# Design review: an antibody Fv against an LprI-like domain protein

The target is a protein containing a lysozyme inhibitor LprI-like N-terminal domain. Its site is a helical surface rich in arginines.

Target sequence: MKTMITLSIALGLAAAAASSATAQSQATMNANAAQELQRADRGLNSQYTTTMGRLSPASRTLLRTAQRTWISFRDQQCRFEASGVQGGSAYPMVHSTCLARLTTERTRQLRTLSQCQEGDLSCPR

Starting Fv: VH: EVQLQQSGPELEKPGASVKISCMASGYIITDYDINWVKQSNGKSLEWIGNIFTLDDDTRYNQKFKDKATLTVDKSSSTAYMQLKSLTSEDSAVYYCARSLGLYVSDYYFDYWGQGTSVTVSS VL: DIVMTQSPATLSVTPGDRVSLSCRASQSVGTNLHWYQQKSHESPRLLIKYASESVIPSRFSGSGSGSDFTLSINSVEPEDVGVYYCQNTYKSPITFGSGTKLEIK

In silico complex, binder last:
């Protein structure tokens, strides 16, 4: 009897803490995902500008064309990835999270290309 | 040094068409998009649309899709907007403006033309 | 369309005042909001991008996210006279606020 009372008190405190940790609404999660996407978009715009500034006119044309195609890919891919929750309350979160992920990866790709050495055959000029 | 130089004022009759030019200098026109903005009554600003200068792809505000046609001549570094079937409601100042233009979020305009006044009289 | 509402329509101030101009969006735009200044007989000029990123080193600063945004002028000078516009770039079509006219008493 004495041991069961002590375990019950400890279990109650743990349950309360766990309940607090899971109290986010879907609206809050959707808003958070949208904020992350906007942050990722700004990061990519900044990196794109930096990378373009290191390129010849001909290479800028190639990157600008590639970036336009990549945006179309990102939009279509994330429409596909979020299709299972289309019309549901979680769609904005799933869709924005996908967009942010791909955008962050693209930023890293463009950063690498802006930092490569001229002796690297894979370094655009 | 970046400049967008627009064509001069236009005075037209109802039903006519007008074509406004926007010549880019100080940068390579294909590095940025060109947007067009209508300013009515000296205050109200409305986005008309944008042209992707590399491949001529256009996006229009639905309100203007049957009014405006956007084009670009890369060899002369000049963008154009044609307004058709003019009415007195088309009387305004029209601006061209540059944006990065890859996402909707990039459609902030870092350089603007000086504006072209269009007056439609009866 | 996202409607951008600016207030006040006109703001009369004394040089040296700290002032704030309000812009409210009809739905959340996150930080995809930009500010322009248009002086008399001039084209608009970009001041602030993404709610708070200054383009021009100046007495202008921007704040806010979501639906409520503020352009602040630290110490107003006579050359600050003009109309100030906010711009939404969250969704197409891009929309502008109705403008706040800043004038000197």

All structures and outcomes here are model predictions, not experimental findings. Numbering is sequential along each chain rather than by an antibody scheme. Binder residues are marked VH or VL; unmarked residues belong to the target.

At the start, VH Asp31 forms a salt bridge with Arg60, VH Asp33 with Arg64, VH Asp55 and VH Asp57 with Arg68, and VL Glu53 with Arg42. CDR-H3 rests against Tyr48 and Ile71. Each candidate is made from, and compared with, the template, meaning the best design so far.

## VH Phe52 to Leu and VL Tyr50 to Arg

Predicted binding is sharply reduced. In the template, VH Phe52 (CDR-H2) lies against Arg64 and Arg68, while VL Tyr50 (CDR-L2) touches Arg42 and hydrogen-bonds to Asn45. The candidate has no reliable pose, so repulsion between VL Arg50 and Arg42 is only a plausible contributor.

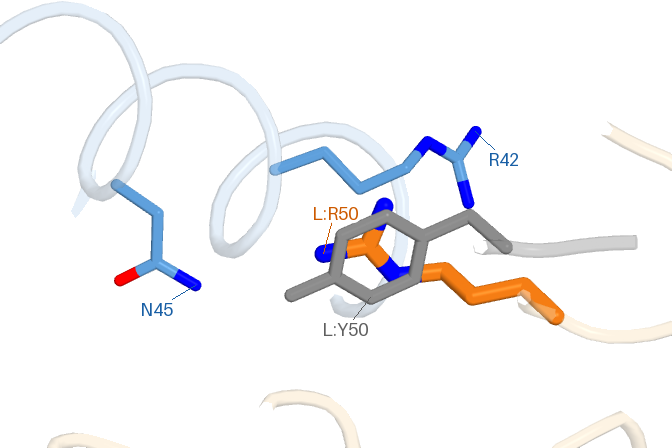
VL Tyr50 to Arg, with the old side chain gray, the new one orange, and target Arg42 and Asn45 blue. Here and below, any dashes link polar atoms that lie close in one sampled model; the text counts only contacts that most of the models share.

## VH Asp31 to Gln and VH Arg59 to Trp

Predicted affinity decreases greatly, and the complex cannot be modelled with confidence. Neutral glutamine cannot keep the CDR-H1 salt bridge to Arg60. Tryptophan removes a CDR-H2 positive charge near Arg68 but adds bulk, so either replacement could be responsible.

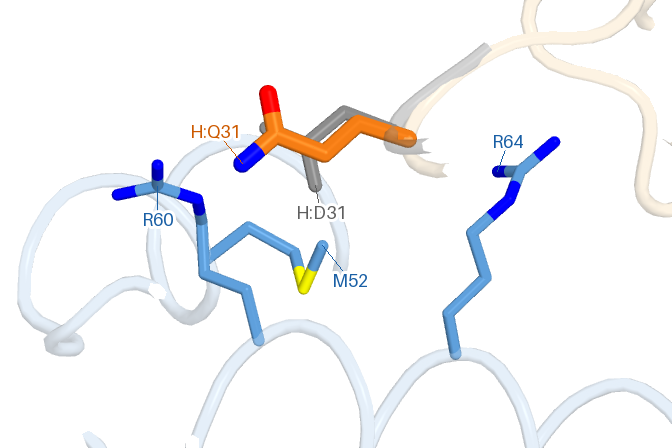
VH Asp31 to Gln, laid onto the template's pose, with target Met52, Arg60 and Arg64.

## VH Asp55 to Tyr and VH Leu102 to Trp

This pair strongly reduces predicted binding. Tyrosine removes a CDR-H2 charge that pairs with Arg68, and tryptophan may crowd the place where CDR-H3 meets Tyr48, Gln67 and Ile71. No dependable pose is available to check either idea.

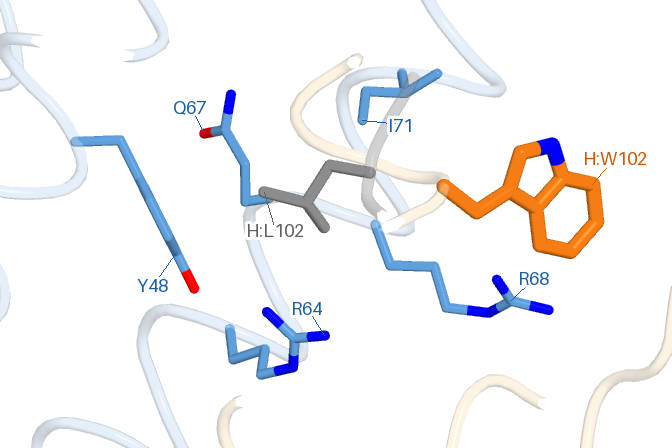
VH Leu102 to Trp, laid onto the template's pose, with target Tyr48, Gln67 and Ile71.

## VH Phe52 to His and VL Tyr50 to Phe

Predicted binding is essentially unchanged, and the template stays. VH His52 gives up contact with Arg64 but still touches Arg68 and adds a hydrogen bond to it. VL Phe50 remains against Arg42 but, lacking the hydroxyl, loses the bond to Asn45. Both positions appear to tolerate another aromatic ring.

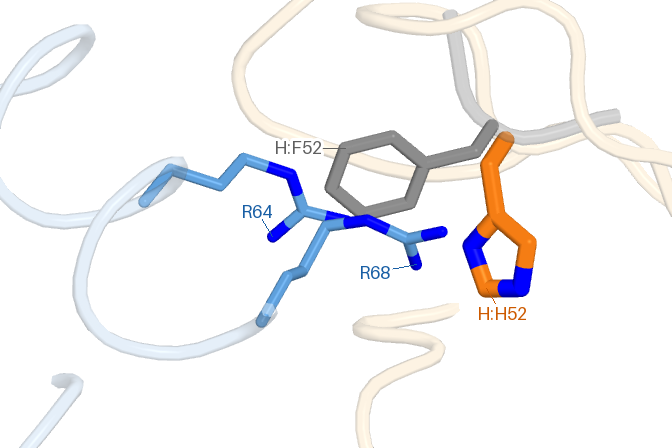
VH Phe52 to His beside target Arg64 and Arg68.

## VH Ile28 to Gln, VH Leu102 to Phe, VL Gly30 to Glu and VL Asn32 to His

A large decrease in predicted affinity follows. In the template, VH Ile28 (CDR-H1) makes a nonpolar contact with Pro57, VH Leu102 sits against Ile71 and its neighbours, and the two CDR-L1 residues graze Gln38. With four changes and no trustworthy pose, the cause is unresolved.

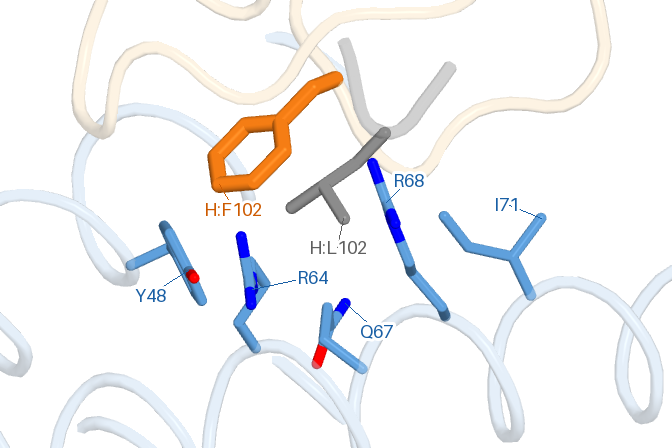
VH Leu102 to Phe among target Tyr48, Gln67 and Ile71.

## VH Leu54 to Ile and VL Gly30 to Leu

Predicted binding is improved, and this candidate becomes the template. Where glycine only brushes Gln38, VL Leu30 lies across Ala34, Gln35 and Gln38. In CDR-H2, VH Ile54 keeps its contact with Arg64 and trades Thr61 for Arg68. The extra surface covered by VL Leu30 probably helps, though neither replacement is tested alone.

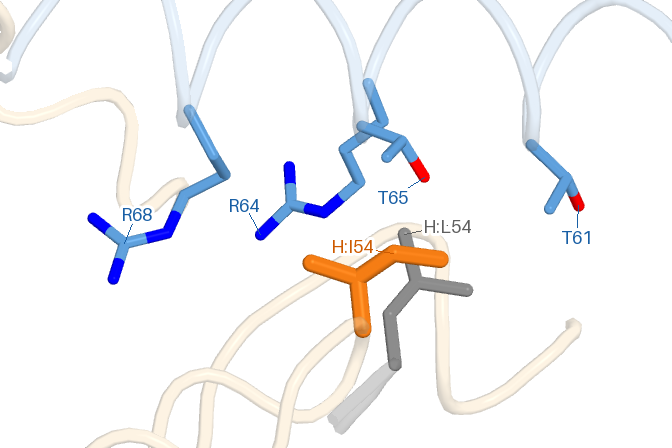
VH Leu54 to Ile with target Thr61, Arg64 and Arg68.

## VH Asp31 to Glu and VH Asp106 to Gln

Predicted affinity decreases. VH Glu31 preserves both the Arg60 salt bridge and the backbone hydrogen bond to Arg64. In CDR-H3, VH Asp106 has no stable contact in this template, and glutamine only just reaches Asn45. These contacts do not explain the loss.

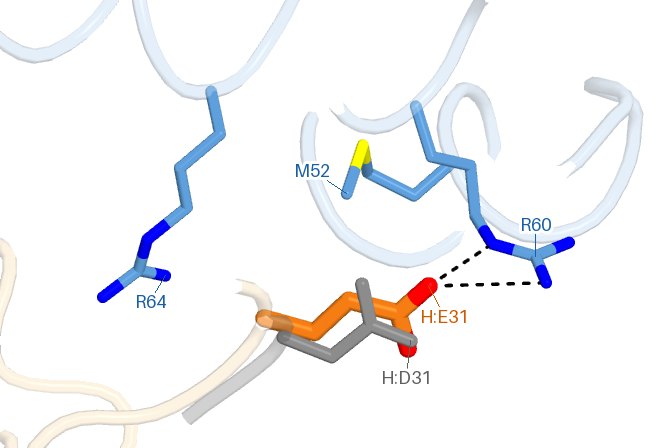
VH Asp31 to Glu with target Met52, Arg60 and Arg64.

## VH Asp33 to Tyr and VL Tyr90 to Asn

Here predicted binding is greatly reduced. VH Tyr33 loses the Arg64 salt bridge, and its CDR-H1 neighbours lose contacts with Pro57, Arg60 and Arg64. VL Asn90 (CDR-L3) gives up only a faint touch on Ala34. A bulky neutral ring in place of the acid may dislodge CDR-H1.

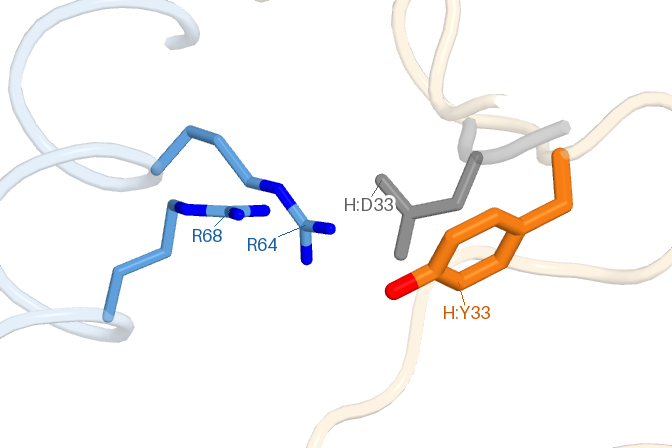
VH Asp33 to Tyr near target Arg64 and Arg68.

## VH Asp31 to Glu and VH Val104 to Gln

The pair leaves predicted binding about unchanged and is not carried forward. VH Glu31 again holds Arg60 and Arg64, and now also rests against Met52. VH Gln104 loses the valine's CDR-H3 contacts with Asp41 and Leu44. The longer acid seems tolerable, although opposing effects could be cancelling.

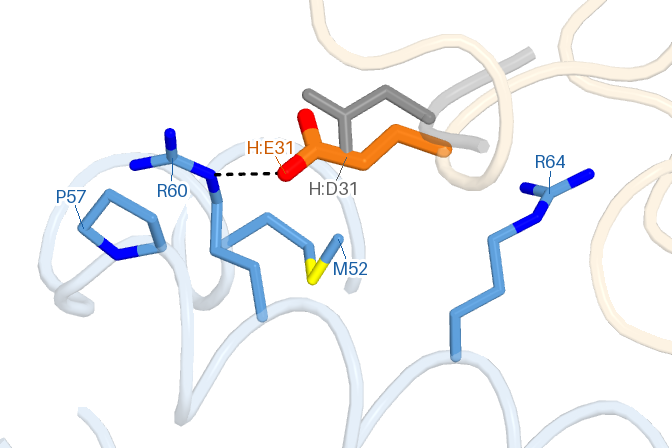
VH Asp31 to Glu with target Met52, Pro57, Arg60 and Arg64.

## VH Tyr103 to Ser, VH Asp106 to Gln, VH Tyr108 to Leu and VL Tyr90 to Ser

Predicted affinity increases, and all four replacements enter the template. In CDR-H3, VH Ser103 settles against Ile71, which the tyrosine only skims, and VH Gln106 hydrogen-bonds to Asn45. VH Leu108 and VL Ser90 make no lasting target contact. Since VH Gln106 also appears in an earlier losing candidate, its value may depend on context, perhaps on room freed by the tyrosines.

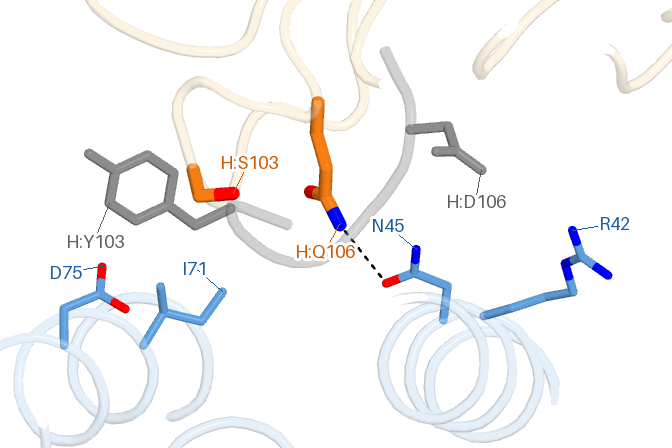
VH Tyr103 to Ser and VH Asp106 to Gln with target Arg42, Asn45 and Ile71.

## VH Leu100 to Ile and VH Ser103 to Leu

These CDR-H3 replacements improve predicted binding and give a new template. VH Ile100 leaves Tyr48, and its backbone hydrogen bond moves from Arg64 to Asn45. The larger, nonpolar VH Leu103 reaches Asp41 as well as Ile71, while VH Gln106 gains a bond to the Asp41 backbone. The loop appears to fit better around Asp41 and Asn45.

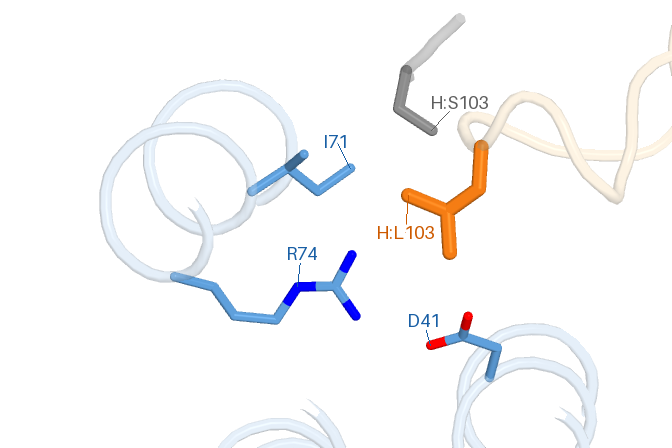
VH Ser103 to Leu with target Asp41, Ile71 and Arg74.

## VH Leu102 to Glu and VL Leu30 to Ile

Predicted binding is reduced. VH Leu102 nestles among Arg64, Gln67, Arg68 and Ile71, whereas glutamate finds no stable partner despite the nearby arginines. VL Ile30 touches the same residues as the leucine it replaces. The likelier cost is therefore a charge at a spot suited to nonpolar packing.

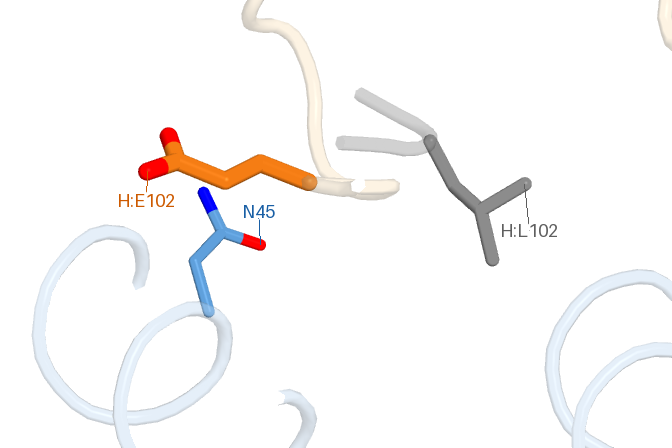
VH Leu102 to Glu with target Asn45, the template laid onto the candidate's pose.

## VH Asp31 to Arg and VH Leu102 to Gln

Predicted affinity decreases steeply. VH Arg31 abandons Arg60 and Arg64 for Gly53 and the Thr49 backbone, and VH Ile28 loses Pro57. VH Gln102 retains much of the leucine's packing and hydrogen-bonds to Tyr48 and Arg64. Charge reversal opposite Arg60 is the more obvious suspect, though burying an amide may also carry a cost.

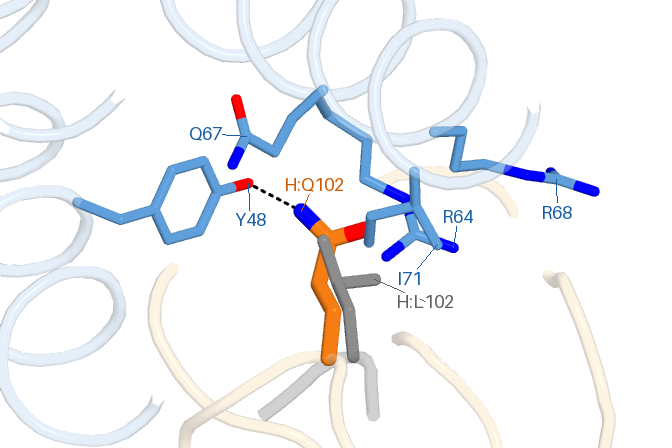
VH Leu102 to Gln with target Tyr48, Arg64, Gln67 and Ile71.

## VL Asn32 to Leu and VL Tyr50 to Leu

Together, the leucines greatly reduce predicted binding. VL Leu32 touches Gln38 but cannot keep the asparagine's hydrogen bond, and VL Leu50 meets Arg42 without an aromatic face. CDR-H3 also shifts, with VH Leu102 losing Arg64 and Arg68, so part of the effect may be indirect.

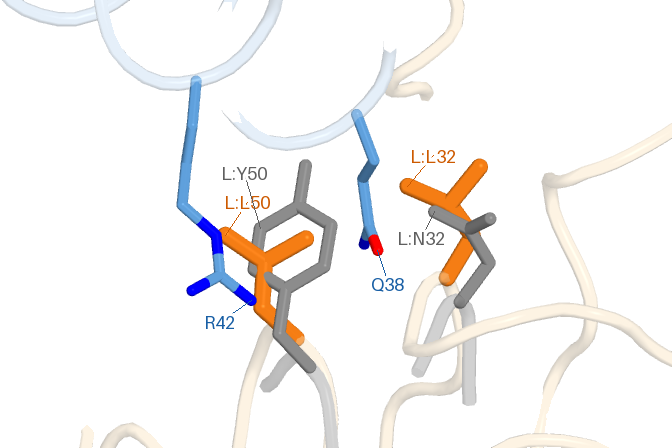
VL Tyr50 to Leu and VL Asn32 to Leu with target Gln38 and Arg42.

## VH Asp31 to Asn and VH Tyr32 to Val

The decrease in predicted affinity is large. VH Asn31, shaped like aspartate but uncharged, scarcely reaches Arg60. Next to it, VH Val32 loses the tyrosine's light touch on Arg64, and contacts with Pro57, Arg68 and Asn45 are lost elsewhere. The missing charge probably matters, though the tyrosine may also support the loop.

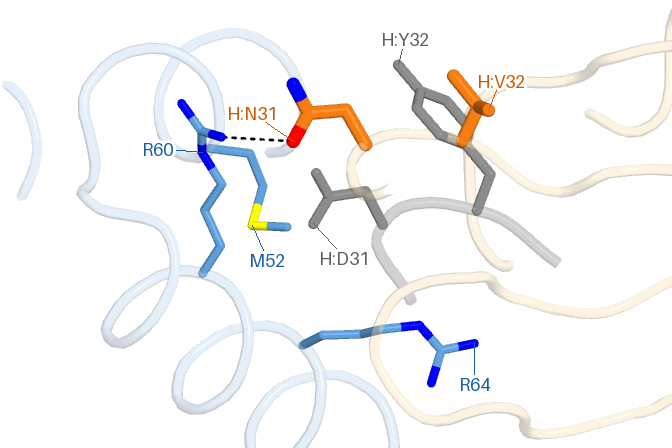
VH Asp31 to Asn and VH Tyr32 to Val with target Met52, Arg60 and Arg64.

## VH Asp31 to Tyr, VH Ile54 to Met, VH Leu102 to Pro and VL Asn32 to Tyr

Predicted binding is severely reduced, and no credible pose emerges. The replacements remove the acid facing Arg60, reshape the side chain against Thr61, Arg64 and Arg68, constrain the CDR-H3 backbone and enlarge a partner of Gln38. Their effects cannot be separated.

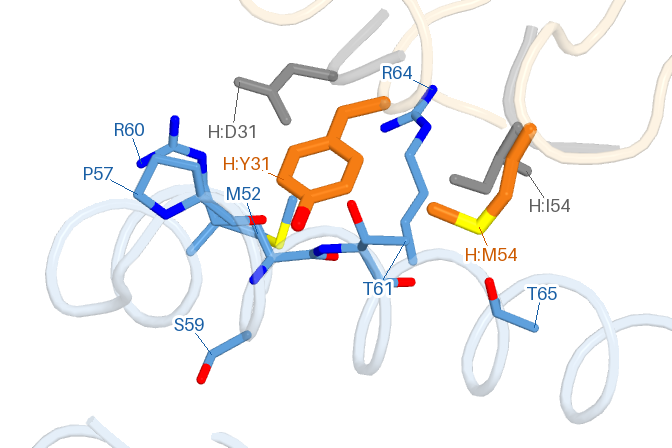
VH Asp31 to Tyr and VH Ile54 to Met, laid onto the template's pose, with target Arg60, Thr61 and Arg64.

## VH Asp31 to Thr, VH Ile54 to Leu, VH Gln106 to Asp and VL Asn32 to Tyr

Predicted affinity decreases by a wide margin. VH Thr31 makes no stable contact, VH Leu54 moves to Arg60, and VH Asp55 loses its Arg68 salt bridge. VH Asp106 loses the bond to Asp41, possibly through charge repulsion, while VL Tyr32 bonds to Asp41 instead of Gln38. Such widespread changes suggest a displaced interface.

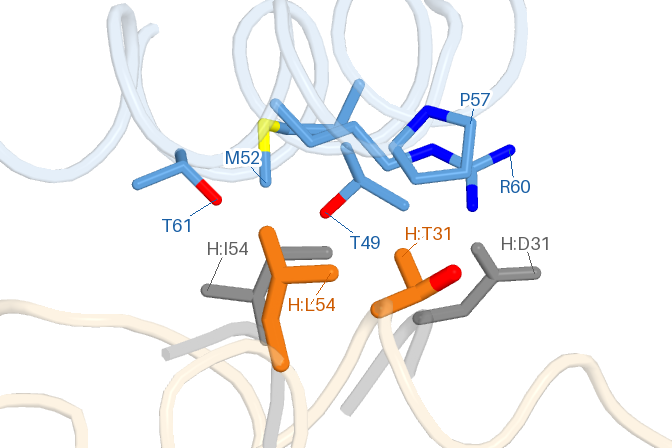
VH Ile54 to Leu and VH Asp31 to Thr with target Pro57, Arg60 and Thr61, the template laid onto the candidate's pose.

## The resulting design

The best design is the template that ends with VH Leu100 to Ile and VH Ser103 to Leu. It also inherits VH Ile54, VH Gln106, VH Leu108, VL Leu30 and VL Ser90. Its predicted binding is greatly improved over the start, and its interface is modelled with confidence.

Final Fv: VH: EVQLQQSGPELEKPGASVKISCMASGYIITDYDINWVKQSNGKSLEWIGNIFTIDDDTRYNQKFKDKATLTVDKSSSTAYMQLKSLTSEDSAVYYCARSIGLLVSQYLFDYWGQGTSVTVSS VL: DIVMTQSPATLSVTPGDRVSLSCRASQSVLTNLHWYQQKSHESPRLLIKYASESVIPSRFSGSGSGSDFTLSINSVEPEDVGVYYCQNTSKSPITFGSGTKLEIK

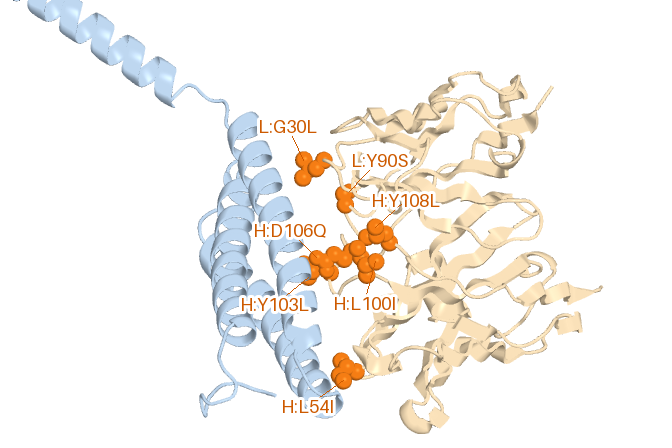
The final complex, with the target pale blue, the binder pale orange and side chains that differ from the start as orange spheres.

## What this target wants from a binder

The predictions favor acids facing the target's arginines: VH Asp31 for Arg60, VH Asp33 for Arg64, and VH Asp55 for Arg68. VH Asp57 and VL Glu53 also form salt bridges but are never varied. At VH position 31, glutamate keeps the bridge without an evident gain, and every candidate lacking an acid there fares far worse.

Around these charges, the predictions favor medium-sized aliphatic side chains: VH Ile54 against Arg64 and Arg68, VH Leu102 and VH Leu103 on Ile71, and VL Leu30 along Ala34, Gln35 and Gln38. They also favor aromatic rings at VH position 52 and VL position 50, next to Arg68 and Arg42, and hydrogen-bonding amides at VH position 106 and VL position 32.

They argue against neutralizing or reversing the acids, removing those rings, or exchanging VH Leu102 for an aromatic, polar, charged or proline residue. Every candidate combines replacements, so each of these preferences is an inference from combinations.